Antibody Fv variants against a Bacillaceae DUF7352 domain-containing protein

The site on this DUF7352 domain-containing protein posed a mixed chemical problem. Leucine, valine and phenylalanine side chains lay among several aspartates and a lysine, largely on loops and strands. A binder had to cover the nonpolar surface while leaving polar groups access to water or a hydrogen-bond partner.

Target sequence: MKSIFKYNLKLVLTQNLELPEGAKVLSVANQKDQLVLWAIVDPKVKEMDDYTVVIGTTGDPLLDTASYMDFIGTVMFDNDTFVAHVFCEKL

Starting Fv: VH: QVQLVQSGAEVKKPGASVKVSCKASGYTPTVYWINWVRQAPGQGLEWMGEIFMNFNYTYYDEKFQGRVTMTRDTSISTAYMELSRLRSDDTAVYYCARTEHFGASGALYWGQGTTVTVSS VL: DIQMTQSPSFLSASVGDRVTITCRASQSIDIFLAWYQQKPEKAPKRLIYKASTLDSGVPSRFSGSGSGTEFTLTISSLQPEDFATYYCQQGVSLPFTFGQGTKLEIK

Predicted starting complex, target first:
């Protein structure tokens, strides 16, 4: 049986994220001022896959690798004054 | 005219805690972080962690996890770093530094440093 | 963690010399490297960000280059006020690690 799990993301240009094997990345959101990623996972799967997450802000320099990654979503904070664009790729 | 002004020098015994303040004045960008960096006598710079000033969002280097707490009071533009269970090898100068853009460009503005001496 | 390794750790030079300091990252940091100068009992001063962009007020004898994993700081004609310790720092992933430093001394 699969479930939707929440994963906290850091506010940094790039980070590693481990998800159970077979996971499906769904979306990103602002949950009480926390940047979160939602994914469908099988809670019984113990094997892990590595993902790279890249974050950019509007108008700022973006890591070159983000151009080749899946765009997951845009998340707004602080009355829309801080805007994060999130990209993700399975390694 | 941007300034980061830190609290004064501290002398502590092993096992105690210390709390250093960092007050920002002058122009403050809409989005910024305060980083804490320390330097033991004769040693290099050691990054300790950061706090996002817009939200109470923190990240600590693993070396300090469980001993460090970073907080903020946005009404007075002040960040705090508290280090607990002090040891003699925590003797260092502690700097605060302001970053923007996820820290991607490092820090242009630094506090003057706060000397913390831990001795029995 | 991304390891930052500076070379050399110590450098002895004369006024007027051309000096090069190298910083190597254990994995790519794109261009997101900063260079700092630190004099005794002073806070670090950022000289360069994004590998090659000089901060305002930094003398043009300082220059930076590199991308990916290898970066250099060059001082084209060393002045008496340039004797200091120099650090690099990466800005791509947490923790934001520094190099171990390069102490530049008068020969």
């Amino acid at each position: 049986m699969k479930s939707i799990f929440k994963y906290n993301l850091k506010l940094v240009l790039t980070q590693n994220l481990e998800l159970p094997e077979g996971a499906k990345v769904l979306s990103v959101a602002n949950q009480k001022d926390q940047l979160v990623l939602w994914a469908i996972v099988d809670p019984k799967v113990k094997e892990m896959d590595d993902y790279t997450v890249v974050i950019g802000t509007t108008g700022d320099p973006l890591l070159d690798t983000a151009s080749y990654m899946d765009f997951i979503g845009t998340v707004m904070f602080d009355n829309d004054t801080f805007v994060a664009h999130v990209f993700c790729e399975k390694l | 005219q941007v300034q980061l002004v830190q609290s004064g020098a501290e002398v502590k015994k092993p096992g105690a805690s210390v709390k250093v303040s960092c007050k920002a004045s002058g122009y403050t960008p809409t989005v910024y972080w305060i980083n804490w960096v320390r330097q033991a006598p004769g040693q290099g710079l050691e990054w300790m962690g950061e706090i996002f000033m817009n939200f109470n969002y923190t990240y600590y280097d693993e070396k300090f996890q469980g001993r460090v707490t970073m907080t903020r009071d946005t009404s007075i533009s002040t960040a705090y770093m508290e280090l607990s269970r002090l040891r003699s090898d925590d003797t260092a100068v502690y700097y605060c530094a302001r970053t923007e853009h996820f820290g991607a460009s490092g820090a242009l503005y630094w506090g003057q440093g706060t000397t913390v001496t831990v001795s029995s | 963690d991304i390891q930052m390794t500076q070379s050399p750790s110590f450098l002895s030079a004369s006024v007027g010399d051309r000096v090069t300091i190298t910083c190597r990252a254990s994995q790519s940091i794109d261009i997101f490297l900063a260079w700092y100068q630190q004099k005794p009992e002073k806070a670090p001063k950022r000289l360069i960000y994004k590998a090659s962009t000089l901060d305002s007020g930094v003398p043009s004898r300082f220059s930076g280059s590199g991308s990916g994993t290898e970066f250099t700081l060059t001082i084209s004609s060393l002045q008496p006020e340039d004797f200091a310790t120099y650090y690099c720092q990466q800005g791509v992933s947490l923790p934001f690690t520094f190099g171990q430093g390069t102490k530049l001394e008068i020969k």

All structures and binding outcomes described here were computed, and none was measured. Binder residues carry a VH or VL label, and residues without one belong to the target. Numbering is sequential along each chain and follows no antibody scheme. Each substitution was made on the running best and compared with it.

Step 1. VL L94->Y was predicted to improve binding and was carried forward. In CDR-L3, both side chains lay against target K10 and V12. Tyrosine may have suited this partly charged spot by offering a flat ring with a polar tip, although small contact shifts elsewhere left the cause uncertain.

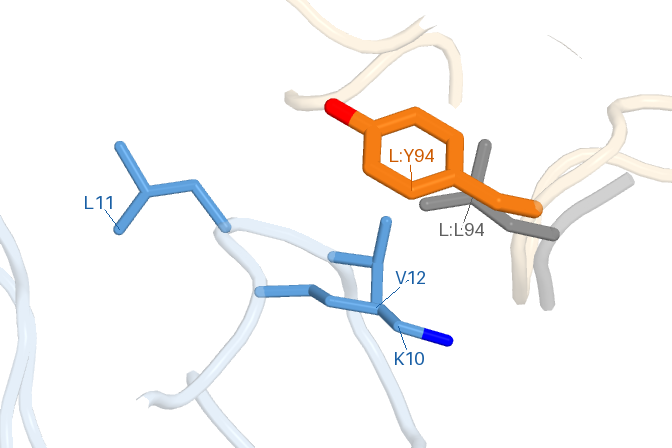
VL L94->Y, with the old side chain in gray, the new one in orange, and target K10, L11 and V12 in blue. Dashes in these pictures mark polar contacts in a single prediction; the discussion ignores those that don't recur across predictions.

Step 2. VH Y57->V was expected to reduce affinity sharply. The CDR-H2 tyrosine had rested on target L11 and hydrogen-bonded to its backbone, whereas valine only grazed D33. Neighboring residues took up contacts with L11, including a backbone hydrogen bond from VH Y59, but apparently could not compensate.

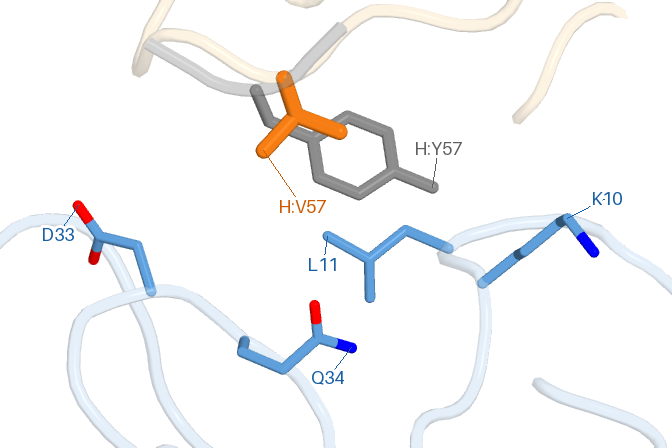
VH Y57->V beside target K10, L11, D33 and Q34.

Step 3. VH Y57->Q was predicted to impair binding severely. Glutamine made only glancing contact with target L9, L11 and D33. Although able to donate hydrogen bonds, it did not reproduce the one to L11, suggesting that polarity was insufficient without the reach and rigidity of tyrosine.

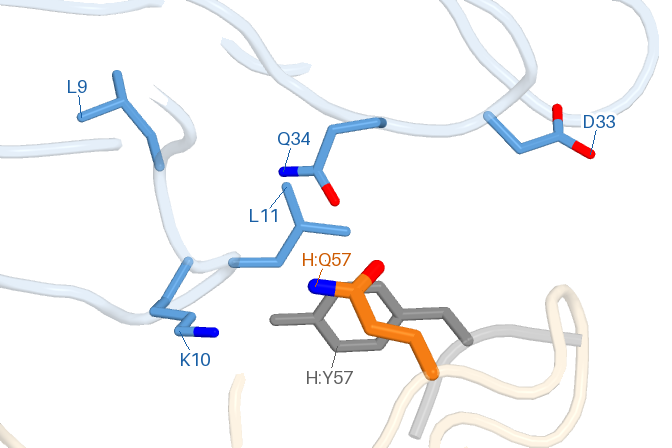
VH Y57->Q with target L9, K10, L11, D33 and Q34.

Step 4. With VL F96->M, affinity was expected to fall. The CDR-L3 phenylalanine had sat against target V12, which methionine scarcely reached. A flexible chain probably covered this small hydrophobic patch less well than a ring.

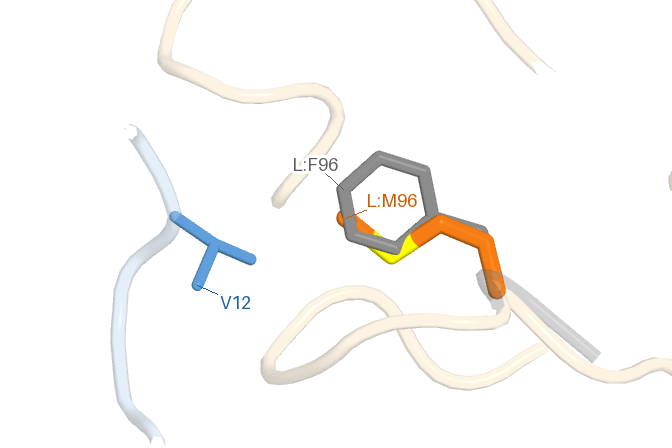
VL F96->M next to target V12.

Step 5. A large loss of affinity was predicted for VL V92->W. The CDR-L3 valine had contacted target L13 and T14 and formed backbone-to-backbone hydrogen bonds with them. Tryptophan retained a hydrogen bond to T14 and reached L63, but lost L13, while VL D30 parted from L63 and D64. The bulky indole may have disturbed both the backbone pairing and the adjacent loop.

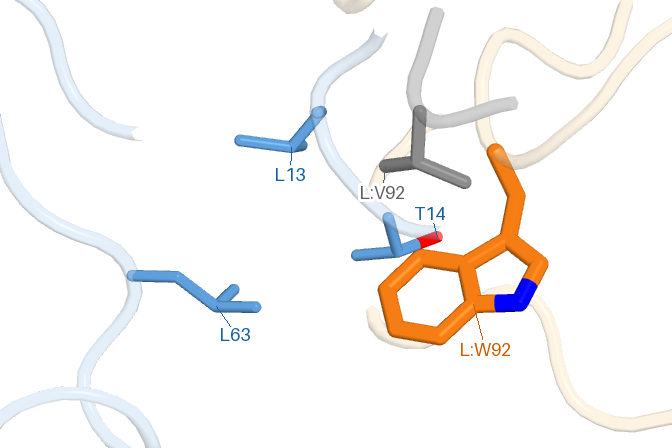
VL V92->W with target L13, T14 and L63.

Step 6. VH Y57->S was expected to reduce affinity greatly. Serine kept a hydroxyl but made no stable contact with the target. Its side chain was presumably too short to carry that group to the L11 backbone or to replace the ring's nonpolar contact.

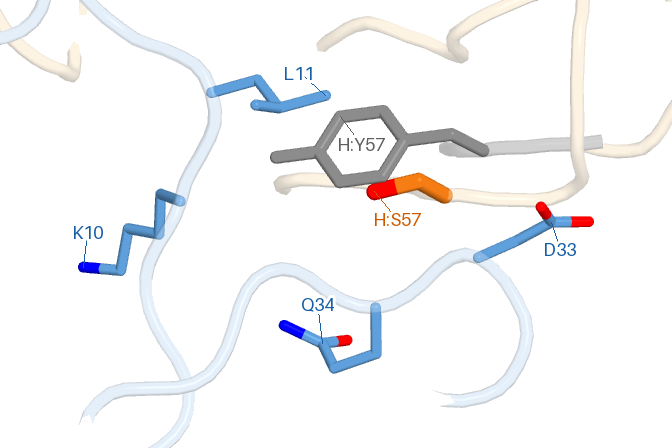
VH Y57->S near target K10, L11, D33 and Q34.

Step 7. Predicted binding was much weaker with VL F32->L. The CDR-L1 ring had spanned target L13, P61, L62 and L63, whereas leucine touched only L13. VL D30 also lost its contact with L63 and its hydrogen bond to the D64 backbone. The breadth of phenylalanine appeared necessary to bridge these separate target loops.

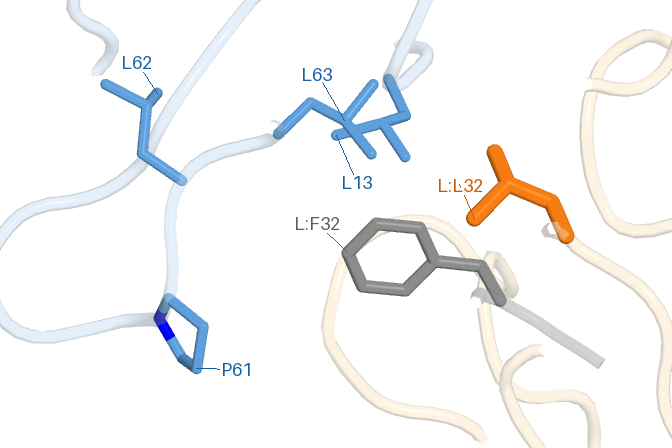
VL F32->L among target L13, P61, L62 and L63.

Step 8. VH F102->L was expected to enhance affinity, and it joined VL Y94 in the running best. This CDR-H3 position occupied a largely hydrophobic hollow formed by target L11, V12, L13, I55, T57 and F82, and leucine kept the same partners. It may have fitted with less strain, but the contacts did not explain the gain.

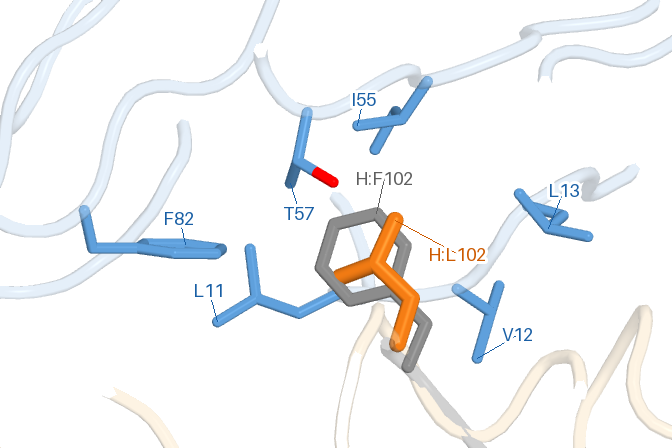
VH F102->L with target L11, V12, L13, I55, T57 and F82.

Step 9. VH N54->T left predicted binding about the same and was not retained. In CDR-H2, threonine stayed against target D78 but lacked the hydrogen bond that asparagine had made to it. That bond may have contributed little net energy, as is common where water competes for polar groups.

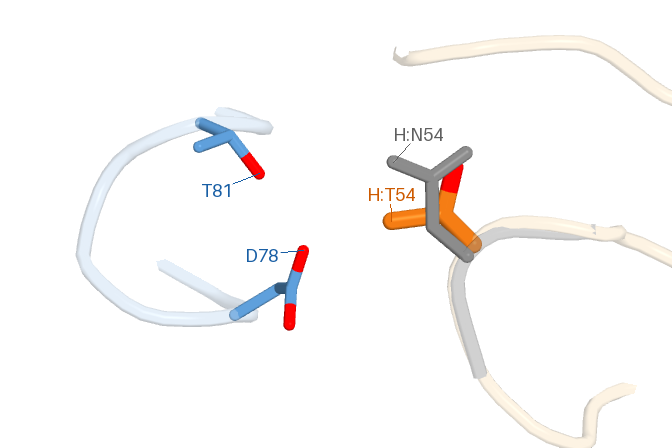
VH N54->T beside target D78 and T81.

Step 10. VH Y57->F was predicted to impair binding. Removing the hydroxyl eliminated the hydrogen bond to the target L11 backbone, and the remaining ring merely brushed L9, K10, L11 and Q34. The hydroxyl therefore seemed to help seat the ring as well as provide a polar contact.

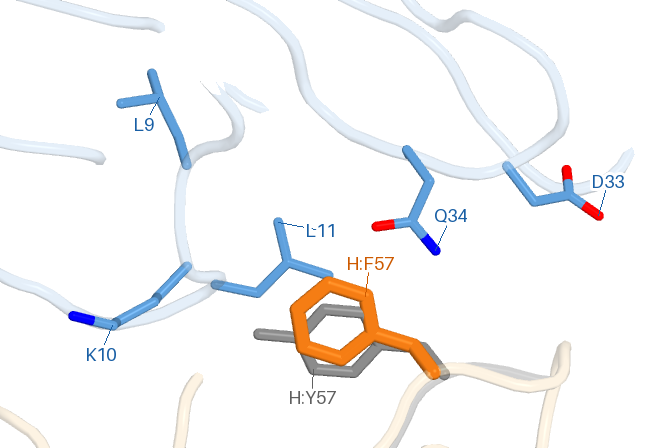
VH Y57->F with target L9, K10, L11, D33 and Q34.

Step 11. VH Y57->V, now in the presence of VH L102, was again expected to reduce affinity. As in step 2, valine gave up the tyrosine's interactions with target L11 for a marginal contact with D33. VH Y59 bonded to the L11 backbone, which once more appeared an inadequate replacement.

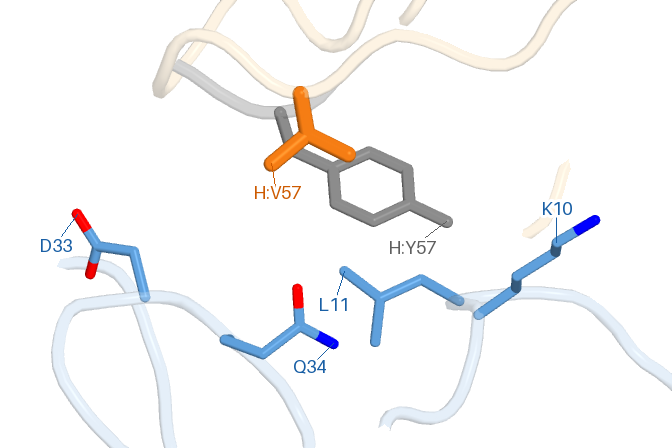
VH Y57->V shown with target K10, L11, D33 and Q34.

Step 12. Repeated on the updated running best, VL F32->L was predicted to impair binding severely. Leucine again held target L13 but lost P61, L62 and L63. This time VL D30 kept its contacts, which pointed to the missing ring as the main cause in both steps.

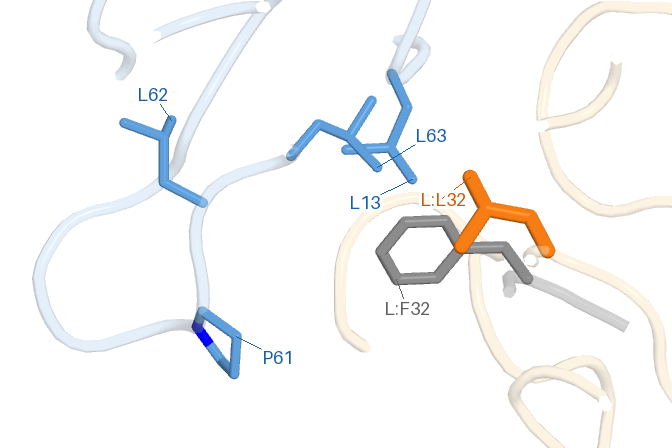
VL F32->L alongside target L13, P61, L62 and L63.

Step 13. Lower affinity was expected for VL V92->A. Alanine preserved hydrogen bonding to target T14, but lost the backbone pairing with L13 and the close fit against both residues. VH A104 also left L13. Together with step 5, this suggested that a side chain of intermediate size supported the pairing best.

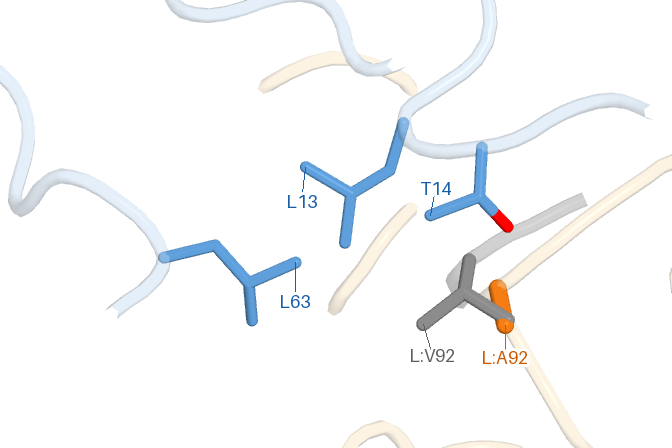
VL V92->A near target L13, T14 and L63.

Step 14. VH F55->I was predicted to improve binding and entered the running best. The CDR-H2 isoleucine maintained the phenylalanine's contacts with target D33 and F77 and added D78, while VH F52 gained contact with L11. A compact, branched side chain may have settled more easily into this aspartate-flanked patch.

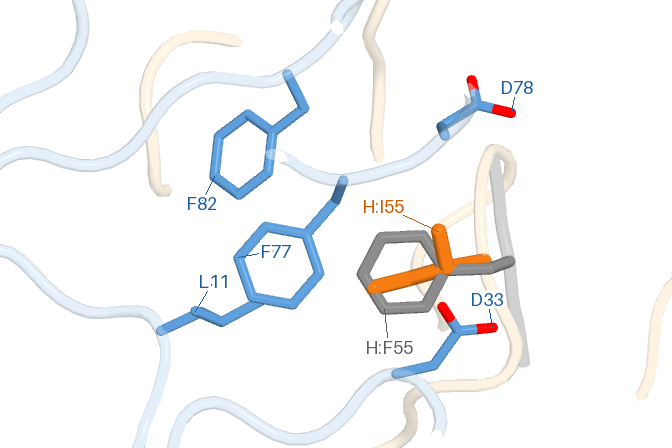
VH F55->I with target L11, D33, F77, D78 and F82.

Step 15. Expected affinity was essentially unchanged by VL S93->L, which was not carried forward. Leucine remained against target T14 without the serine's hydrogen bond to its backbone. Elsewhere, VH H101 exchanged a hydrogen bond to D60 for one to the P61 backbone, VH Y57 gained K10, VL F32 lost L62, and VL V92 lost its pairing with L13. These changes may have roughly cancelled.

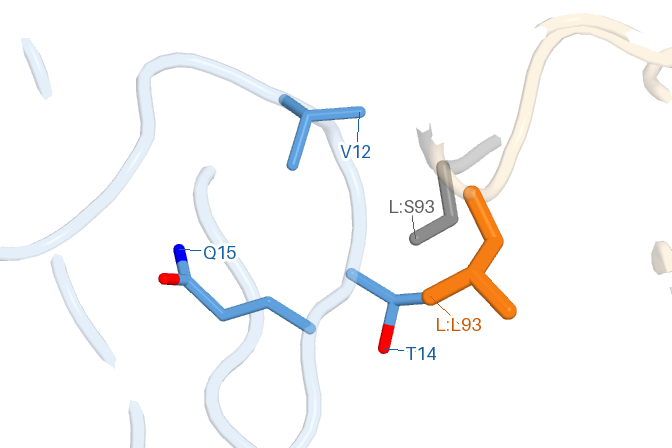
VL S93->L beside target V12, T14 and Q15.

The best design of the series combined VL L94->Y/VH F102->L/VH F55->I. It was predicted to bind far better than the starting Fv, and its interface was modelled with confidence.

Final Fv: VH: QVQLVQSGAEVKKPGASVKVSCKASGYTPTVYWINWVRQAPGQGLEWMGEIFMNINYTYYDEKFQGRVTMTRDTSISTAYMELSRLRSDDTAVYYCARTEHLGASGALYWGQGTTVTVSS VL: DIQMTQSPSFLSASVGDRVTITCRASQSIDIFLAWYQQKPEKAPKRLIYKASTLDSGVPSRFSGSGSGTEFTLTISSLQPEDFATYYCQQGVSYPFTFGQGTKLEIK

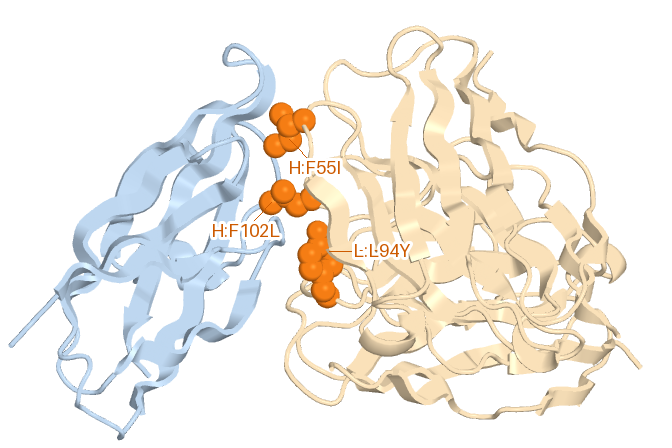
The whole final complex, with the target in pale blue, the binder in pale orange, and side chains that differ from the start as orange spheres.

Overall, the predictions favored a binder that gripped the target segment from K10 to T14 with both chains. They called for tyrosine at VH 57 to engage L11 and its backbone, phenylalanine at VL 32 to bridge L13 and the P61 to L63 loop, valine at VL 92 against L13 and T14, and phenylalanine at VL 96 over V12. Tyrosine was preferred to leucine at VL 94, whereas branched aliphatic side chains were preferred to phenylalanine at VH 102 and VH 55. Side-chain hydrogen bonds at VH 54 and VL 93 appeared dispensable. The predictions disfavored removing the ring or hydroxyl at VH 57, replacing the rings at VL 32 and VL 96 with nonaromatic chains, and making VL 92 either very bulky or very small.